The target is a DUF2092 domain-containing protein from Comamonadaceae.

Target sequence: MKAIRQANARALLATMGLLAGLAGAVGPAGASESLPLGATHLVAVLRESAGENKQDEALQPWGKVTMQLEDGREMEIEASWYHYLGDMHIRLVFDGPQKLQSATPEDLARLRLDADQALRLAAGNLRRIYGEPRVSAWEGGLMRVDGRASDLNSSYFLDRDFWLALQQRHPQGLVAAVPQRGGLVFAPADDEEAVTRLRFGAVALYAGARNQRVSSALYLFRDGRWSVFQPPLAH

Starting nanobody, numbered sequentially along its chain: QLQLVESGGGLVQAGGSLRLSCTASGSVDEMGWFRQGPGKEREFVAVIYLKRDSTYYVDSVKGRFTISRDNAKNTLYLQMNSLKSEDTAVYYCAAYTPDRGFHFYWGKGTRVTVSS

Folding the sequences together gives this model.
Amino acid sequence: MKAIRQANARALLATMGLLAGLAGAVGPAGASESLPLGATHLVAVLRESAGENKQDEALQPWGKVTMQLEDGREMEIEASWYHYLGDMHIRLVFDGPQKLQSATPEDLARLRLDADQALRLAAGNLRRIYGEPRVSAWEGGLMRVDGRASDLNSSYFLDRDFWLALQQRHPQGLVAAVPQRGGLVFAPADDEEAVTRLRFGAVALYAGARNQRVSSALYLFRDGRWSVFQPPLAH
Amino acid sequence: QLQLVESGGGLVQAGGSLRLSCTASGSVDEMGWFRQGPGKEREFVAVIYLKRDSTYYVDSVKGRFTISRDNAKNTLYLQMNSLKSEDTAVYYCAAYTPDRGFHFYWGKGTRVTVSS
């Protein structure tokens, strides 16, 4: 096992495998879990919105979602999911001891958080629980974000202070990809060869991620915000 | 709309060689090869950045495959040597151009079968 040097972008696949895909409706029937899962455990995850190409980061509520229970039944709930950017949406979840549990708009109201406040709190919680995002060099000028958060490592995309600090050393900005859960790879925007390698590598990682896919697009961080640098793949 | 047409696939014995071609219908800035083996997802093989003629390959093909381009013919090549059974796949040409709204384009693929 270790296909360790499989292309620079593919090494991020080794961090996959957690149940972040269950962030949503897979709450146990445990009413007891409503106790301590409050503001200190709120985190955000990125998930695929196939077919979308949203051009700015303004959060737009998803509304009701259909969740599949463990016994196969379906129910509709209001969930704190937001159309976010490109082909990604954000899900707000509580990072519980056994799994990620969907946060609801009622939960956010009880915590007195709107969506933007919740997102900032979630970014801080990610750092507190799993540590600071770390940058590791990768082949060909690519860099990856490492951390102890497994599938949640891709959520450091939402950590604006991290990207602001990086951009100070890269005035032209950073180009990043989130091809799969836990995957976050980037290059300086003015390093054309690295951006080329990221473009092709991200497509490969996305294709190989199957049900762990997040986004096939490239994103530019510049002047304090993310935008779509290269749109999501057409089918 | 940019079109990419691959050719050169076929049946070849292990240890053999094959050369794939891909012709683009218009100008492109970056080109590469992907492949999809039986029951697998599409994976990256090689890319060429035309501005500096820089190349990059996935580790499993380094030393065996060579990507190159003939700019006058708008054609990308993949020379595949020392072929192994695990190289069996449909090979796809891919291209990128920012002048067309930052699109990433695929060809329809050409099948390569490596028999033992």

Every structure and binding effect below is a computed estimate, presumably reasonable but never measured.

## Mutant 1: p.Glu30Asp

Binder Glu30 forms a salt bridge with target Arg199, hydrogen-bonds to Thr196 and lies against Thr196 and Phe200. In the p.Glu30Asp variant, predicted recognition of the target is poorer. No reliable pose emerges. Aspartate keeps the charge but is one methylene shorter, so reach probably matters.

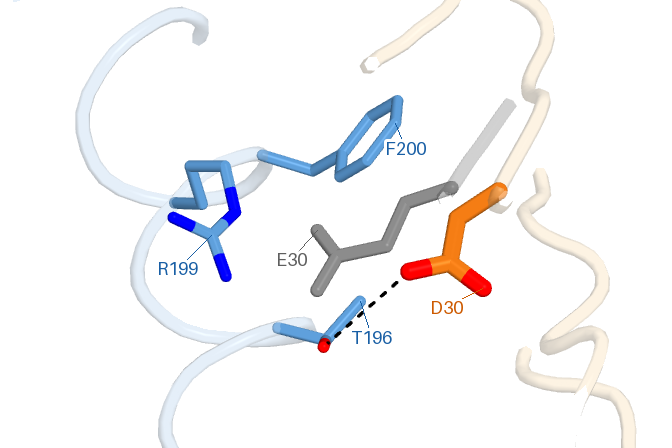
Binder p.Glu30Asp, with the old side chain gray, the new one orange, and target Thr196, Arg199 and Phe200 blue. Only one of the repeated predictions is pictured each time, with dashes for its possible hydrogen bonds; some don't hold up in repeat predictions, and the text doesn't count them.

## Mutant 2: p.Phe102Asn

Binder Phe102 rests against Pro231 in a target loop. Applied to this binder, p.Phe102Asn yields tighter predicted binding. Asn102 touches both Gln230 and Pro231, suggesting that a compact amide fits this loop better than a ring. This mutant becomes the template, the best design so far, on which the next mutation is made.

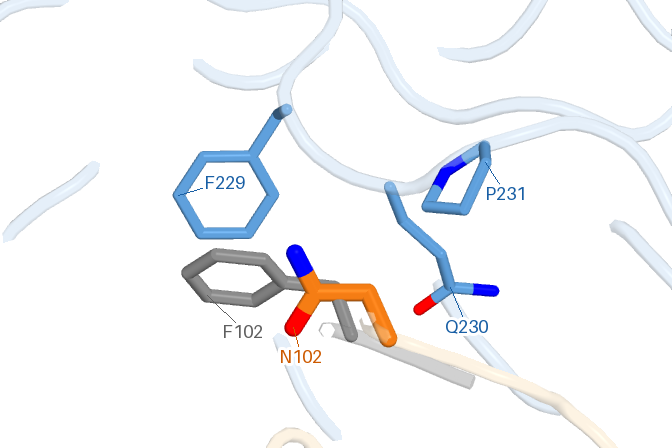
Binder p.Phe102Asn beside target Phe229, Gln230 and Pro231.

## Mutant 3: p.Tyr96Asn

Binder Tyr96 lies against target Arg199 and Gln230. The predicted binding verdict for p.Tyr96Asn: greatly worsened. The nanobody cannot be placed with confidence. Asparagine is probably too small to fill the ring's space.

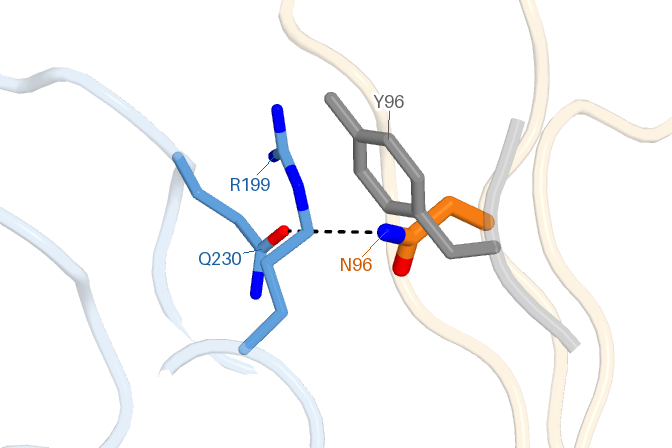
Binder p.Tyr96Asn with target Arg199 and Gln230.

## Mutant 4: p.Phe104Leu

Binder Phe104 nestles among target Arg199, Phe200, Val203 and Leu233. Applied to the template, p.Phe104Leu strongly disfavors modelled binding, leaving the pose uncertain. Leucine is also hydrophobic, so this patch seems to need the ring's size and flat shape.

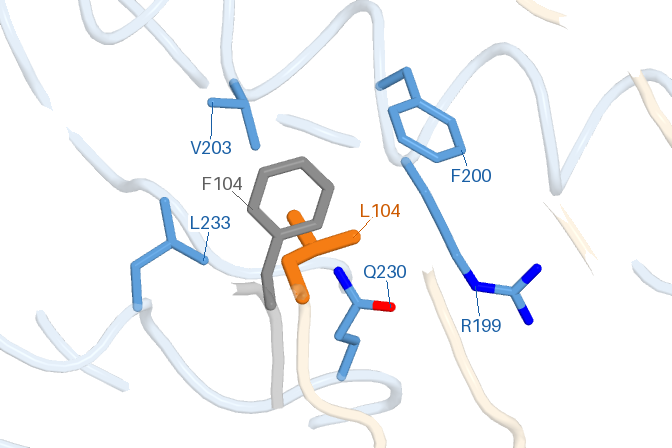
Binder p.Phe104Leu among target Arg199, Phe200, Val203 and Leu233.

## Mutant 5: p.Tyr96His

The mutation p.Tyr96His puts a smaller ring where binder Tyr96 meets target Arg199 and Gln230. In this variant, computed recognition is poorer. His96 keeps Arg199 but loses Gln230, and binder Lys51 loses its salt bridge to target Glu192. Histidine apparently covers only part of tyrosine's footprint.

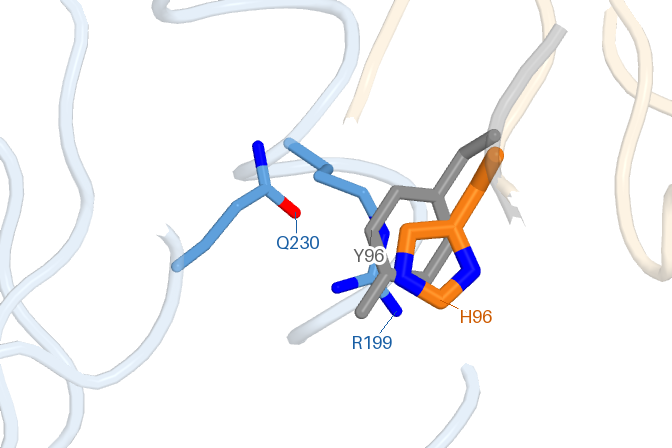
Binder p.Tyr96His with target Arg199 and Gln230.

## Mutant 6: p.Glu30Gln

Binder Glu30 pairs with target Arg199 and contacts Thr196 and Phe200. Neutralizing it with p.Glu30Gln is predicted to yield a looser binder, with no dependable pose. Glutamine has about the same length and can still hydrogen-bond, which points to the lost charge as the cause.

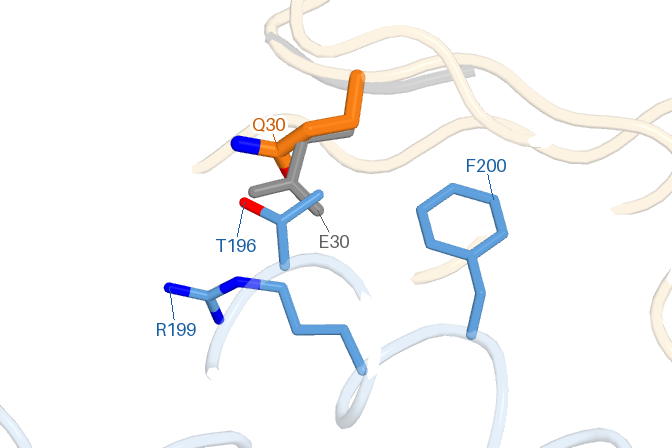
Binder p.Glu30Gln with target Thr196, Arg199 and Phe200.

## Mutant 7: p.Tyr49Arg

Binder Tyr49 hydrogen-bonds to target Glu192 and lies along the helical residues Glu192, Glu193 and Thr196. The computed binding verdict for p.Tyr49Arg: greatly improved.

Arg49 keeps those neighbors, forms a salt bridge with Glu192 and hydrogen-bonds to Thr196. A long, positive side chain plausibly suits this acidic patch, even though binder Lys51 and Arg52 give up their own bridges to Glu192. Elsewhere, binder His103 gains contact with target Pro231, while binder Asn102 loses target Gln230. Arg49 joins the template.

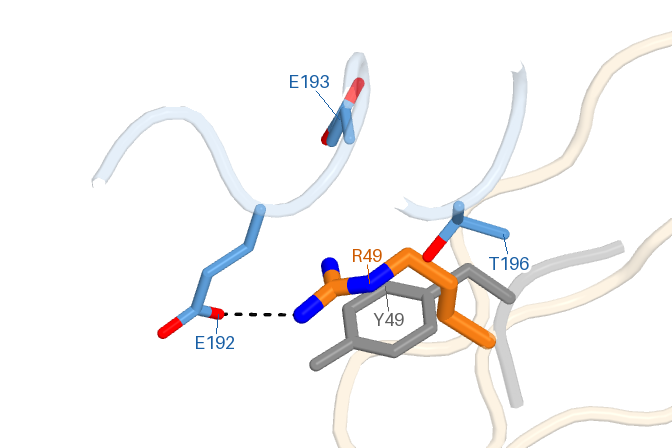
Binder p.Tyr49Arg beside target Glu192, Glu193 and Thr196.

## Mutant 8: p.Glu30Ala

Binder Glu30 still engages target Thr196, Arg199 and Phe200. Applied to the new template, p.Glu30Ala strongly disfavors predicted binding. Ala30 touches only Phe200. Other contacts shift, with binder Arg52 regaining its bridge to target Glu192 and binder Phe104 losing target Arg199. The gains apparently cannot replace glutamate's salt bridge and hydrogen bond.

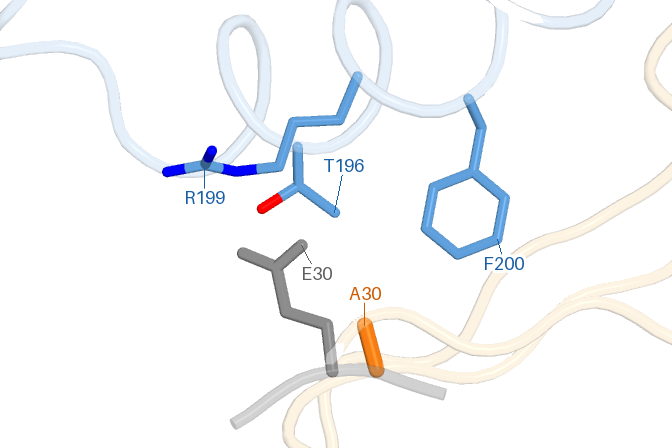
Binder p.Glu30Ala with target Thr196, Arg199 and Phe200.

## Mutant 9: p.Tyr96Asp

The mutation p.Tyr96Asp places an acid where the binder's ring contacts target Arg199 and Gln230. In this variant, predicted recognition is far poorer, and the pose is unresolved. Any attraction to the nearby arginine seems insufficient to offset losing the ring.

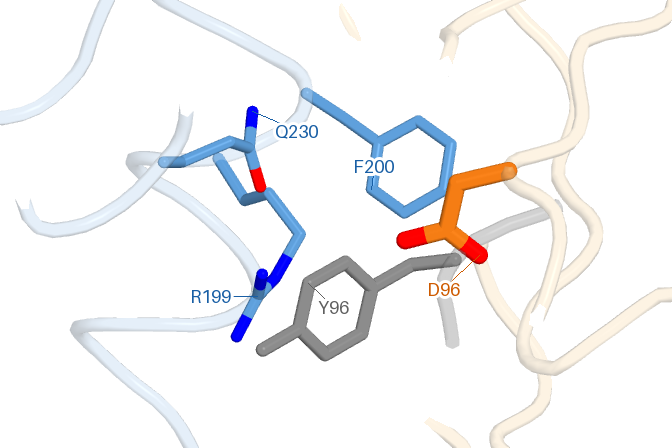
Binder p.Tyr96Asp with target Arg199, Phe200 and Gln230.

## Mutant 10: p.Val47Trp

Binder Val47 touches target Thr196 and Phe200. Enlarging it with p.Val47Trp yields a binder predicted to be about equivalent to the template. Trp47 touches only Phe200. Binder Glu30 and Arg49 lose some packing contacts, while binder Arg52 and Tyr56 gain polar links to target Glu192 and Glu193, respectively. Gains and losses may cancel, and Val47 stays.

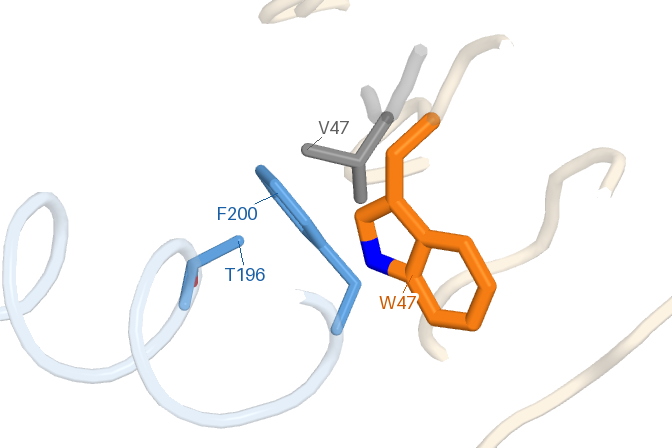
Binder p.Val47Trp beside target Thr196 and Phe200.

## Mutant 11: p.Tyr56Arg

Binder Tyr56 hydrogen-bonds to target Glu139 and leans on Arg197. The modelled binding verdict for p.Tyr56Arg: greatly worsened. Arg56 forms a salt bridge with target Glu193, but loses the Glu139 bond and sits against the positive Arg197. Repulsion may outweigh the new bridge, a reminder to check every neighbor of an added charge.

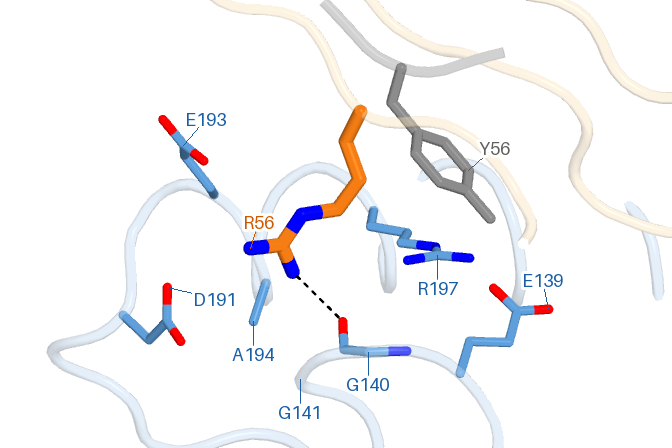
Binder p.Tyr56Arg amid target residues including Glu139, Glu193 and Arg197.

## Mutant 12: p.His103Arg

Binder His103 contacts target Gln230 and Pro231. Applied to the template, p.His103Arg favors predicted binding. Arg103 has no persistent partner on the target, but neighboring Asn102 now hydrogen-bonds to the backbone of target Phe229 and rests on Pro231. The benefit may be indirect, through a better seated binder loop. Arg103 is carried forward.

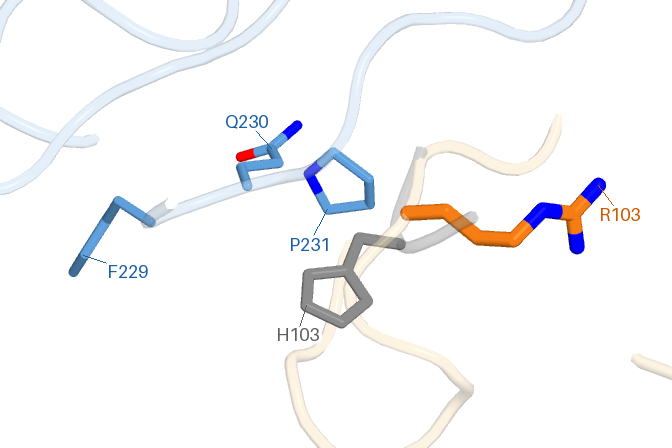
Binder p.His103Arg with target Phe229, Gln230 and Pro231.

## Mutant 13: p.Asn102Ser

Binder Asn102 now bonds to the target's Phe229 backbone and touches Pro231. In the p.Asn102Ser variant, expected recognition is poorer. Ser102 makes no lasting contact with the target. Serine can hydrogen-bond, but is probably too short to do so here.

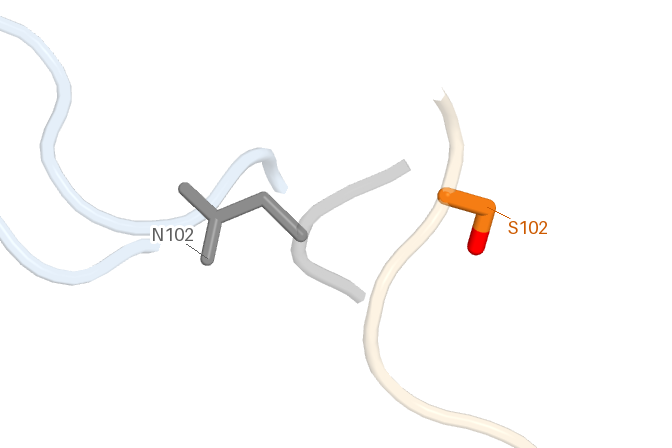
Binder p.Asn102Ser, with the old binder overlaid on the new pose and no target residue near enough to draw.

## Mutant 14: p.Phe104Tyr

Binder Phe104 is surrounded by target Arg199, Phe200, Val203 and Leu233. Adding a hydroxyl through p.Phe104Tyr yields much looser predicted binding and no trustworthy pose. Together with the leucine result, this suggests a snug, largely nonpolar site that needs the ring but cannot accommodate a polar tip.

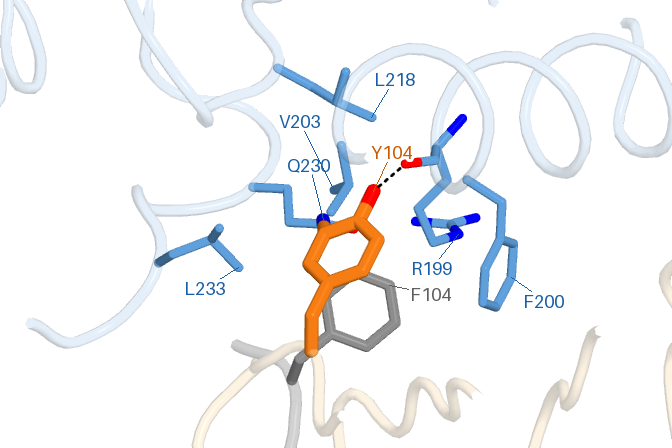
Binder p.Phe104Tyr among target residues including Arg199, Phe200, Val203, Leu218 and Leu233.

## Mutant 15: p.Tyr56Phe

In the current template, binder Tyr56 contacts only target Arg197. The predicted binding verdict for p.Tyr56Phe: essentially steady. Phe56 keeps that contact, so the ring appears sufficient without its hydroxyl. The template retains Tyr56.

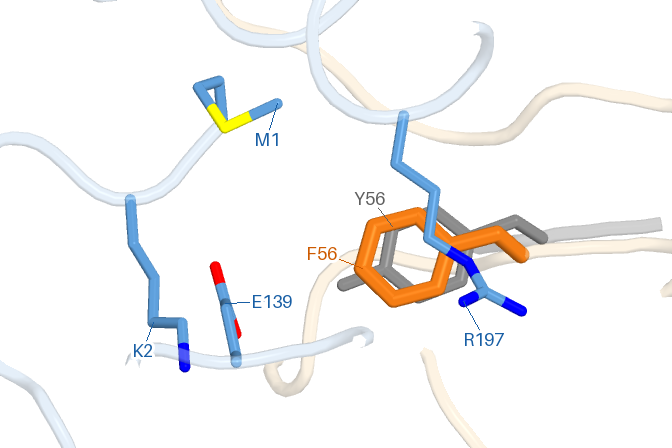
Binder p.Tyr56Phe with target residues including Glu139 and Arg197.

## Mutant 16: p.Asn102Tyr

Binder Asn102 engages target Pro231 and the Phe229 backbone. Applied to the template, p.Asn102Tyr disfavors computed binding. Tyr102 lies against target Gln230 and Pro231 without the backbone bond, and binder Glu41 loses packing against target Ala207 and Arg210. As with phenylalanine, a ring seems a poorer fit than the amide.

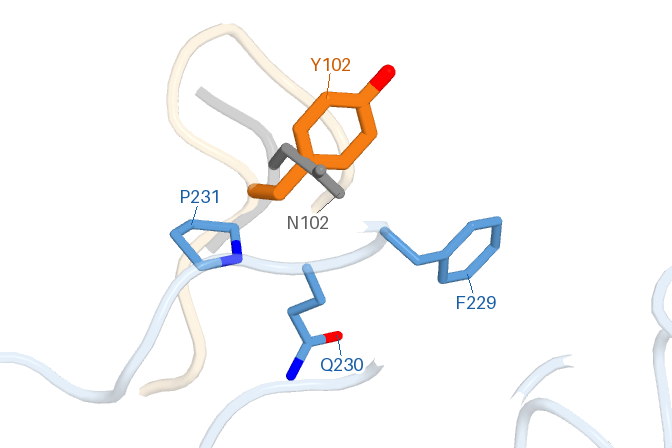
Binder p.Asn102Tyr beside target Phe229, Gln230 and Pro231.

## Mutant 17: p.Tyr96Gln

The mutation p.Tyr96Gln puts a flexible amide where binder Tyr96 meets target Arg199 and Gln230. In this variant, predicted recognition is far poorer, with no convincing pose. Histidine is the least damaging replacement tried here, which supports a need for an aromatic face.

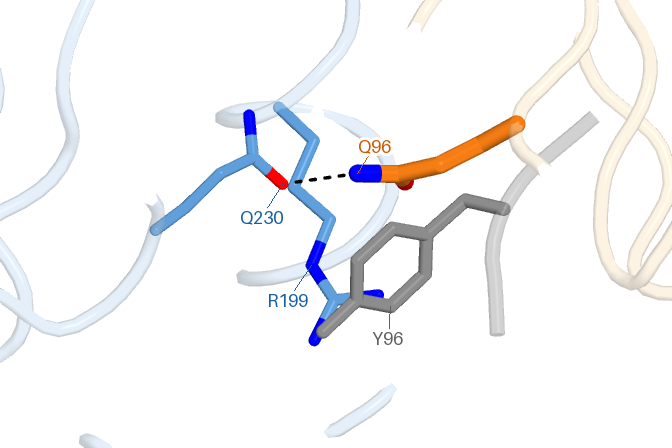
Binder p.Tyr96Gln with target Arg199 and Gln230.

## What the predictions favor

The best design is p.Tyr49Arg + p.Phe102Asn + p.His103Arg. It has a confidently modelled interface and is predicted to bind far better than the starting nanobody.

Final sequence: QLQLVESGGGLVQAGGSLRLSCTASGSVDEMGWFRQGPGKEREFVAVIRLKRDSTYYVDSVKGRFTISRDNAKNTLYLQMNSLKSEDTAVYYCAAYTPDRGNRFYWGKGTRVTVSS

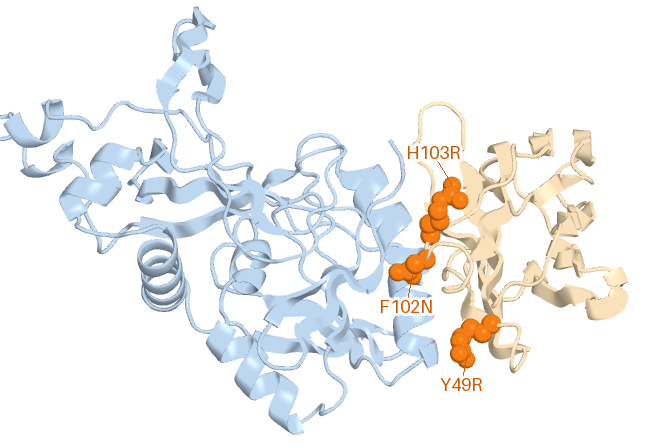
The final complex, with the target pale blue, the binder pale orange and the mutated side chains as orange spheres.

The predictions favor a binder that covers the target's helical surface around Arg199, Phe200 and Val203 with Phe104 and Tyr96, while Glu30 supplies both the length and the charge to pair with Arg199. Binder Phe34, Phe44 and Trp106 also line this surface, and binder Glu41 bridges to target Arg210, though these positions are untested.

Around that core, the predictions favor arginine at binder position 49 facing target Glu192, and asparagine at 102 reaching the target's Phe229 backbone, apparently helped by arginine at 103. Binder position 56 accepts tyrosine or phenylalanine, and 47 accepts valine or tryptophan.

They argue against shortening or neutralizing Glu30, shrinking Tyr96, removing the ring at 104 or adding a hydroxyl to it, replacing Asn102 with serine or a bulky ring, and placing a positive charge at 56 beside target Arg197.